# Reading an antibody interface on a winged helix regulator

Our target was a winged helix family transcriptional regulator from Chloroflexota, possibly a single domain of it: MIHAGDLVIDRERFLVTAHGHPVRLTFLEFNALWAIAEQDGRVISYEQLAESLWGDTAPDARRCLAVIVSRIRAKLGDQADVIDTVTRVGYRLAPSLAA

Our starting binder was this antibody Fv: VH: DVQLQESGPSLVKPSQTLSLTCSVTGDSISNSYWSWIRKFPGNRLEYMGYVYGDRSIAYNPSLKSRISITRDTSKNQYYLDLNSVTTEDTATYYCANVNRLYWGQGTLVTVSA VL: DIVLTQSPATLSVTPGNSVSLSCRASQSLFFGLHWYQQKSHESPRLLIKYMFRLASGIPSRFSGSGSGTDFTLSINSVETEDFGMYFCQQNGSNPFTFGGGTKLEIK

The two are predicted to dock like this:
């Protein structure tokens, strides 16, 4: 189980809650969020994330990841900034408010 | 070069437990999603369920009371147990990786008295 | 459960012609739609993963397209080895499901 701000990510139940309320993610969206979150604030590269999610890094992988992350952010609402984009590198959990 | 190989009995009697093994070579079963799928006579495919780690399990609700998927990382194997089978469970059973979409060759299991 | 409806159930085609196979989902899908070929007595062969991504070793005459609830597998210039069953599959929402299949046969 991972806590990020008011977000709770429970892999055993495939469940995400924001402020204690469920956030419904697709299988692919959940796995993307988990892969980013389990890095404990370290950056997961575009290549590492794509390989983890669908097993290849072919052209358009970065664009597909951007769409996936955009959809996750839309579903997280006021917790959208939990995911930080590191331009031209990848994604990480934002260290916002954790200080 | 990931390969998945199903093994187990080809004939099971009604009311018994159907038990199958998937042996994986060329990749570790740790930190990935591993599933069982079956194909009935008449070409209908059913996704039975999958496991990630020891506790992240998703079963098809139609099978939830009868199905168990487990793994043994030391043998690089994962398993299907389907309890209380009937002749309607006669199918070809496949092991498969969920998100990378590798499949085994399949094994026919006939449930007959 | 997301129901995947494939049409037509059977498609007869002369080799050399092009065809399109339909898969319609009961709910909107995003990337989690895949296409397989299965010939008699063989395991399913992955053709297209994640809507449009050609699987390794698959000829470029195969392509995937679609969005939302409507998905298409296209085969340009069908070859005799292409005859068999074609299935769509979703892994976007549990339980994961398959379509009923389309049989591609020689006319």
């Amino acid at each position: 189980m991972i806590h990020a701000g008011d977000l709770v990510i429970d892999r055993e139940r495939f469940l995400v809650t924001a402020h204690g309320h469920p956030v419904r993610l697709t299988f692919l969206e959940f796995n993307a969020l988990w892969a980013i979150a389990e890095q404990d604030g370290r950056v997961i590269s575009y290549e590492q994330l794509a390989e983890s999610l669908w097993g290849d890094t072919a052209p358009d992988a970065r664009r597909c990841l951007a769409v996936i992350v955009s959809r996750i952010r839309a579903k997280l609402g006021d917790q959208a900034d939990v995911i930080d984009t590191v331009t031209r590198v990848g994604y990480r959990l934002a260290p916002s408010l954790a200080a | 070069d990931v390969q998945l190989q199903e093994s187990g009995p080809s004939l099971v009697k009604p009311s018994q437990t159907l038990s199958l093994t998937c042996s994986v070579t060329g990749d570790s079963i740790s930190n990935s999603y591993w599933s069982w799928i079956r194909k009935f006579p008449g070409n209908r495919l059913e996704y039975m369920g999958y496991v990630y780690g020891d506790r992240s399990i998703a079963y098809n609700p139609s099978l939830k009371s009868r199905i168990s998927i487990t793994r043994d990382t030391s043998k690089n194997q994962y398993y299907l147990d389907l309890n209380s089978v009937t002749t309607e469970d006669t199918a070809t059973y496949y092991c498969a990786n969920v998100n990378r979409l590798y499949w085994g060759q399949g094994t026919l299991v006939t449930v007959s008295a | 459960d997301i129901v995947l409806t494939q049409s037509p159930a059977t498609l007869s085609v002369t080799p050399g012609n092009s065809v399109s196979l339909s898969c319609r989902a009961s709910q909107s899908l995003f990337f989690g739609l895949h296409w397989y070929q299965q010939k008699s007595h063989e395991s399913p062969r992955l053709l297209i993963k994640y809507m449009f991504r050609l699987a390794s070793g698959i000829p470029s005459r195969f392509s995937g397209s679609g969005s939302g609830t409507d998905f298409t597998l296209s085969i340009n210039s069908v070859e005799t080895e292409d005859f068999g069953m074609y299935f769509c599959q979703q892994n976007g929402s549990n339980p994961f499901t398959f379509g009923g299949g389309t049989k591609l046969e020689i006319k």

The site centered on the target's helical residues F27, L28 and N31. To one side lay R11, E12 and F14; to the other, the stretch from E51 to D56 and a helix bearing C64, V67, I68 and R71.

Binder residues carry H: or L: for the heavy or light chain, target residues have no prefix, and numbering is sequential along each chain. All the structures and outcomes here came from computation, and none from experiment. Each mutant was built on the best design so far, the baseline, and compared with it.

## H:Y52I and L:Y50F

We began with two tyrosines. H:Y52, in CDR-H2, rested against R11, while L:Y50, in CDR-L2, touched W54 and hydrogen bonded to the L53 backbone.

Computed binding went down. The isoleucine met F14 instead of R11, and the phenylalanine touched L28 and W54 but had no hydroxyl for the bond. H:N99 also lost its bonds to the S52 and L53 backbone. Those polar losses may have mattered, but we could not divide the blame between the substitutions.

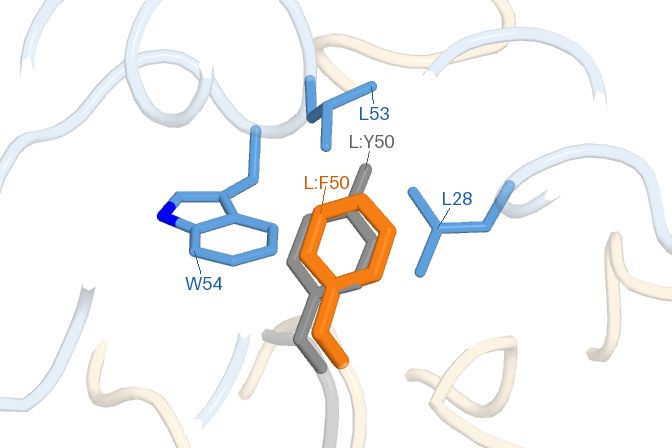
L:Y50F beside L28, L53 and W54, with the old side chain in gray, the new one in orange and the target's residues in blue. Dashes in these pictures mark polar contacts in a single prediction; some don't hold up in repeat predictions, and the text doesn't count them.

## H:S56G

In CDR-H2, H:S56 made a hydrogen bond to the backbone of R11.

With glycine there, predicted affinity was essentially unchanged, and the baseline stood. The glycine held no steady contact, but H:Y52 gained a bond to R11, which perhaps compensated.

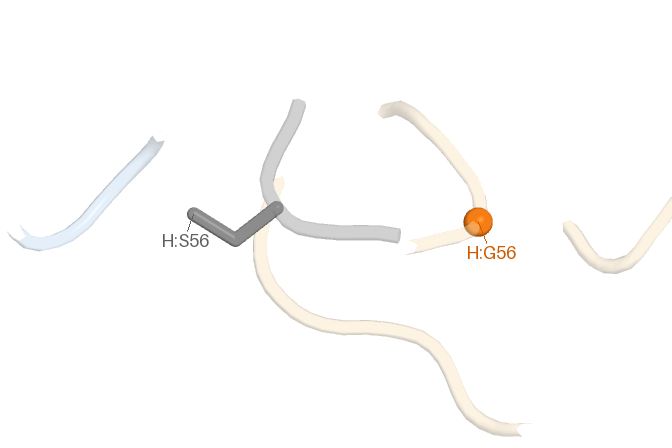
H:S56G, with the old binder laid onto the new pose and no target residue close enough to draw.

## H:S56M

Next, the same serine, with its bond to R11, became a long, nonpolar methionine.

Again computed binding held level. Methionine lay against R11 and F14, and H:Y52 once more bonded to R11. Since both removing and enlarging the side chain were tolerated, this position seemed permissive.

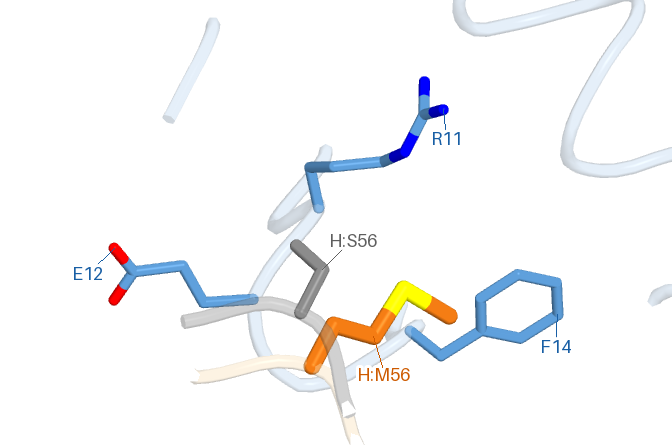
H:S56M with target residues R11, E12 and F14.

## H:Y33S

H:Y33, in CDR-H1, hydrogen bonded to R11 and N31 and pressed against F14, F27 and N31. This mutant shortened it to serine.

It was predicted to bind far worse. The calculation could not place the binder reliably, so we had no new contacts to read. Presumably serine was too short to fill the ring's space or reach its polar partners.

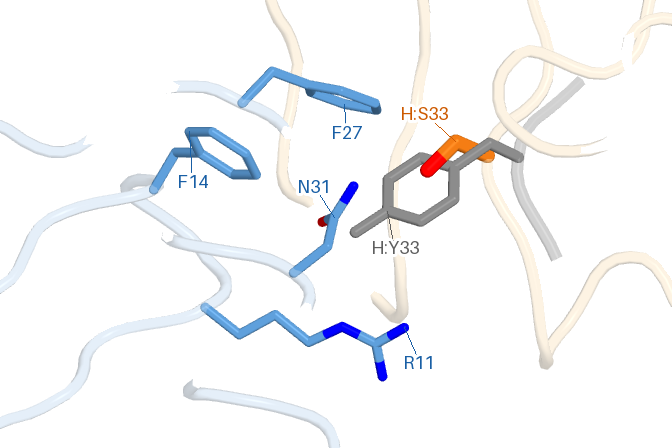
H:Y33S with target residues R11, F14, F27 and N31.

## H:Y33S and L:F96K

Here the same substitution was paired with lysine at L:F96, a CDR-L3 residue that, like H:Y33, touched F27.

The pair was heavily disfavored by the calculation, and the binding geometry was again uncertain. A charge beside F27 would plausibly be costly, but H:Y33S alone had already caused a large drop, so we learned little about the lysine.

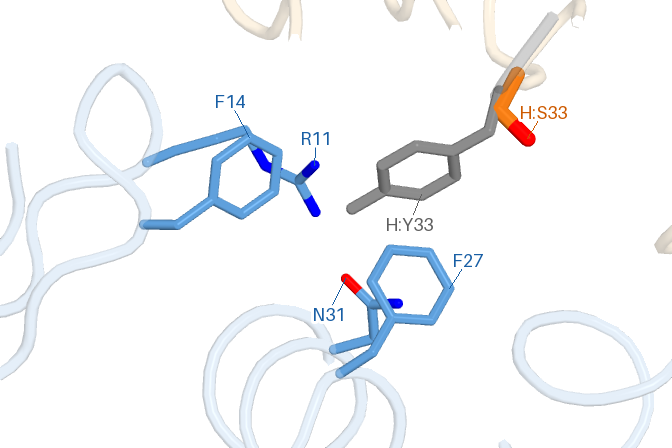
H:Y33S near R11, F14, F27 and N31, with the mutant laid onto the earlier design's pose.

## H:Y33L

Leucine then took the place of H:Y33, the residue spanning R11, F14, F27 and N31.

Computed binding fell sharply. Leucine touched only F27 and could make no side-chain hydrogen bonds. Hydrophobicity alone was apparently insufficient in this partly polar pocket.

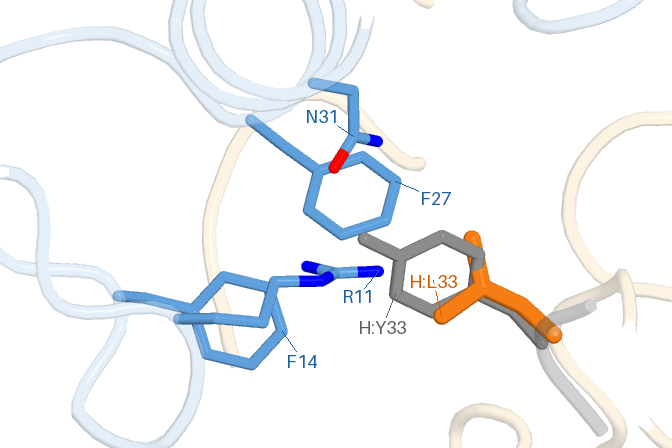
H:Y33L with target residues R11, F14, F27 and N31.

## L:R53M and L:G92D

L:R53, in CDR-L2, lay against W54 and formed a salt bridge with D56. L:G92, in CDR-L3, made a backbone-to-backbone hydrogen bond with F27.

Together, the substitutions were predicted to strengthen binding, and both entered the baseline. Methionine gave up the salt bridge but touched W54 and A58, while aspartate kept the backbone bond and added contact with T26. The extra packing may have outweighed the lost bridge, especially as L:K49 still paired with D56. Neither substitution was tested alone.

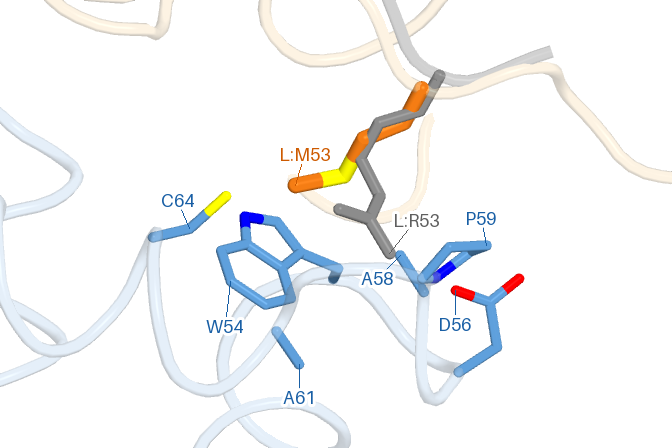
L:R53M with target residues W54, D56, A58, P59, A61 and C64.

## L:S93W

One position along CDR-L3, L:S93 had no lasting contact with the target. It became tryptophan.

Predicted affinity was higher, and we carried this substitution forward. The indole lay along R24, L25 and T26. Its broad, flat ring probably covered loop surface that serine had left unused.

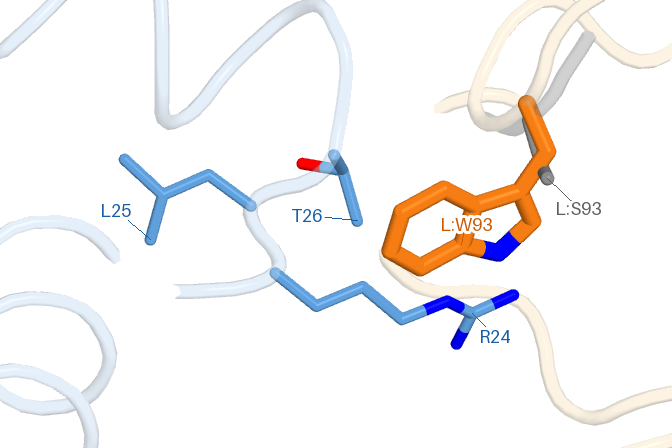
L:S93W with target residues R24, L25 and T26.

## H:S56T and L:Y50D

In this baseline, H:S56 bonded to the R11 backbone and touched F14, and L:Y50 sat against L28 and W54.

The double mutant was predicted to bind much worse. Threonine only grazed R11 and E12, aspartate only brushed W54, and H:R100 lost its bond to the E51 backbone. Given the earlier tolerance at H:S56, the likelier cause was a short, charged side chain beside two hydrophobic residues, although we had not isolated it.

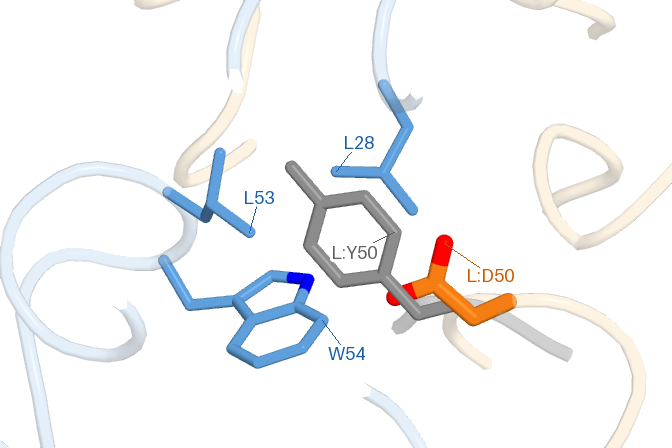
L:Y50D with target residues L28, L53 and W54.

## H:N99F

From CDR-H3, H:N99 hydrogen bonded to the backbone of S52 and L53. We now had phenylalanine in its place.

The calculation disfavored it. The ring reached F27, L28, N31 and L53, but both bonds were gone. Backbone polar groups need partners when covered, and the added packing seemingly did not repay their loss.

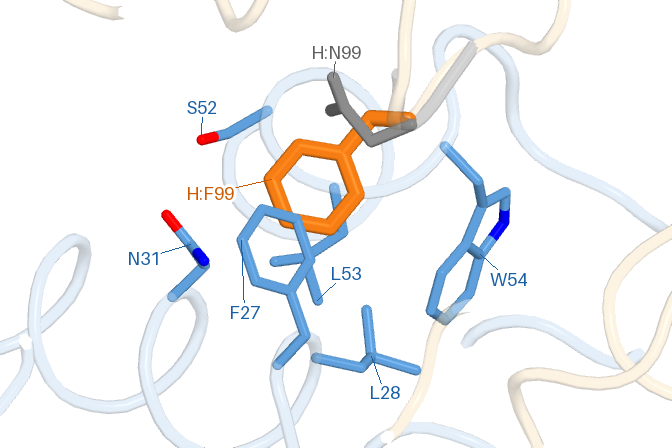
H:N99F with target residues F27, L28, N31, S52, L53 and W54.

## H:Y33R

We returned to H:Y33, still touching R11, F14, F27 and N31 and bonding to R11 and N31, this time with arginine.

Computed binding went down, though less steeply than serine or leucine had taken it from their baseline. Arginine kept F14, F27 and the bond to N31, but lost R11, a fellow positive charge. Its length and polar tip probably reproduced part of the tyrosine's role.

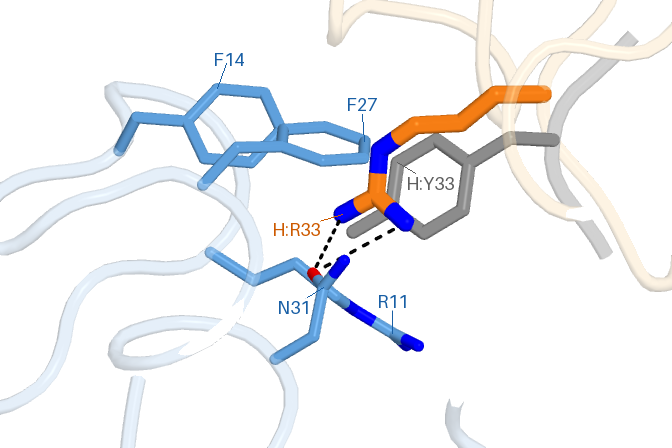
H:Y33R with target residues R11, F14, F27 and N31.

## H:Y50D

The heavy chain had its own Y50, in CDR-H2, lying against F14 and F27. This mutant made it aspartate.

Predicted affinity was far lower. Aspartate found no steady partner, H:S56 let go of R11 and F14, and H:Y33 packed less against N31. Exchanging a ring for a small charge likely left the two target phenylalanines poorly covered and unsettled the neighbors.

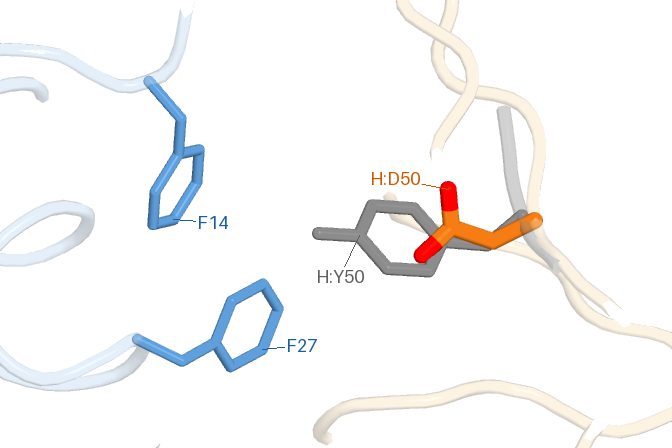
H:Y50D with target residues F14 and F27.

## H:R55G

H:R55, also in CDR-H2, leaned on E12 and formed a salt bridge with it.

Glycine left computed binding about where it was, and the baseline stayed. The bridge vanished, along with the contacts of H:S56. Salt bridges at the rim of an interface compete with water, which may explain why this one counted for so little.

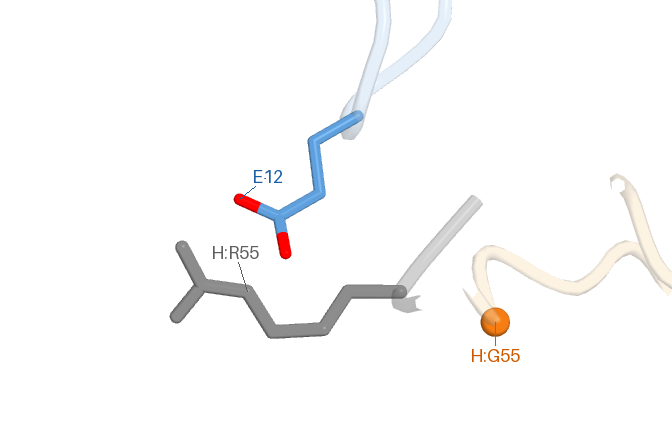
H:R55G with target residue E12.

## H:I57V

Nearby, H:I57 made only glancing contact with F14. Valine trimmed it by one carbon.

The calculation showed no real preference, so isoleucine remained. Valine had no steady contact, and H:R55 and H:S56 lost some of theirs, again suggesting that this edge of CDR-H2 contributed little.

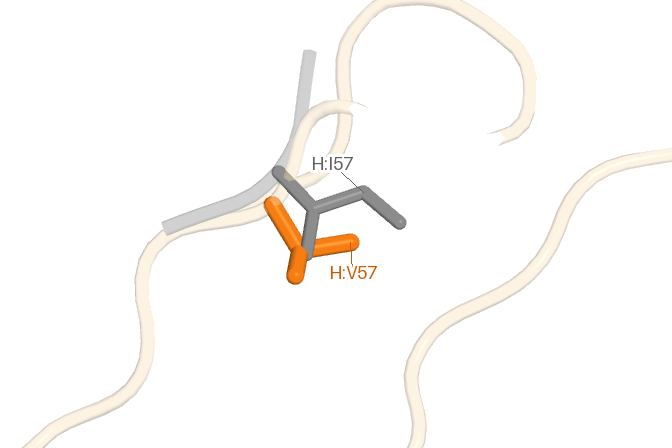
H:I57V, with no target residue close enough to draw.

## L:F31M

In CDR-L1, L:F31 sat in a hydrophobic patch formed by L28, W54, C64 and I68. It became methionine.

This mutant was predicted to bind better and became the baseline. Methionine kept L28, C64 and I68 but not W54, while its neighbor L:F30 gained L28 and E29, and H:S56 settled against R11. A flexible side chain may have fitted the patch more comfortably and given the adjacent ring room.

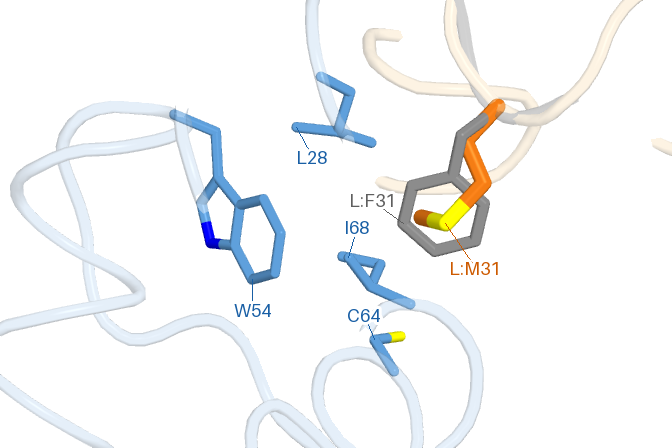
L:F31M with target residues L28, W54, C64 and I68.

## H:Y52A and L:F30T

H:Y52 still rested on R11, and L:F30 now spanned L28, E29, V67, I68 and R71. Both rings gave way to small side chains.

The combination was predicted to weaken binding. Alanine scarcely reached R11, although H:D54 gained a salt bridge there. Threonine bonded to E29 and touched R71 but lost L28, V67 and I68. The new polar contacts apparently could not replace the lost packing, though each substitution's share was unknown.

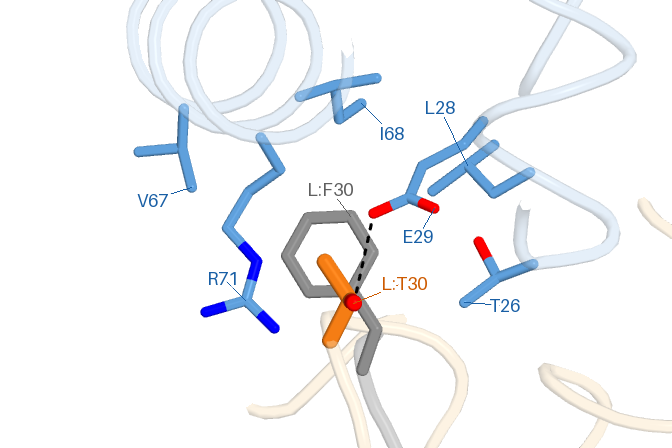
L:F30T with target residues T26, L28, E29, V67, I68 and R71.

## L:N91W

L:N91, in CDR-L3, lay only lightly against F27. It was replaced by tryptophan.

Computed binding dropped steeply. The indole did contact F27, but L:F30 lost L28 and E29, and L:K49 lost its bond to the W54 backbone. With several binder residues already surrounding F27, the extra bulk probably pushed the light chain out of position.

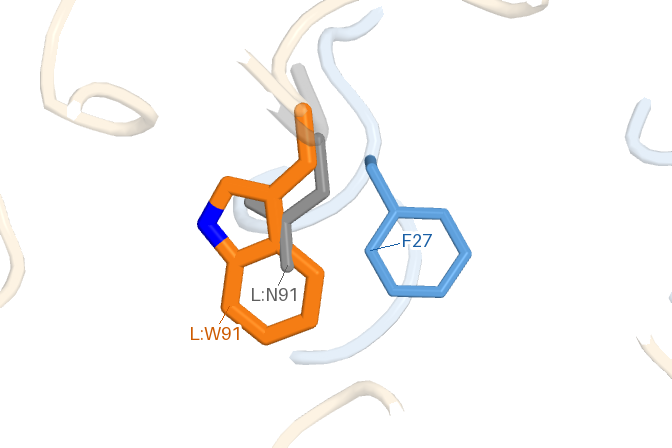
L:N91W with target residue F27.

## The final design

The best design carried four light-chain substitutions, L:F31M, L:R53M, L:G92D and L:S93W. It was predicted to bind far better than the start, with a confidently modelled interface.

Its sequences were: VH: DVQLQESGPSLVKPSQTLSLTCSVTGDSISNSYWSWIRKFPGNRLEYMGYVYGDRSIAYNPSLKSRISITRDTSKNQYYLDLNSVTTEDTATYYCANVNRLYWGQGTLVTVSA VL: DIVLTQSPATLSVTPGNSVSLSCRASQSLFMGLHWYQQKSHESPRLLIKYMFMLASGIPSRFSGSGSGTDFTLSINSVETEDFGMYFCQQNDWNPFTFGGGTKLEIK

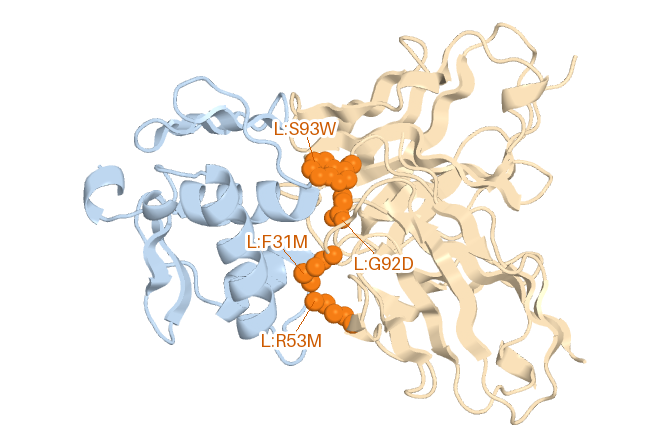
The whole final complex, with the target in pale blue, the binder in pale orange and the side chains that differ from the start as orange spheres.

## What this target wanted

The predictions favored aromatic cover over F14 and F27, supplied by H:Y33 and H:Y50. At H:Y33, tyrosine's combination of a ring and a hydrogen-bonding tip beat every replacement tried. At H:N99, they preferred an amide that could bond to the S52 and L53 backbone over a larger hydrophobic ring.

On the light chain, they favored flexible methionine at position 31 against L28, C64 and I68, and tryptophan at 93 along R24 to T26. L:M53 and L:D92 were favored as a pair. The rings of L:F30 and L:Y50 looked worth keeping, though that evidence came only from double mutants. The CDR-H2 edge, from H:R55 to H:I57, appeared tolerant.

The calculations argued against shrinking the central tyrosines, placing aspartate against hydrophobic target residues, and crowding F27 from L:N91. Added bulk was favored where it seemed to reach unused surface while leaving the existing contacts intact.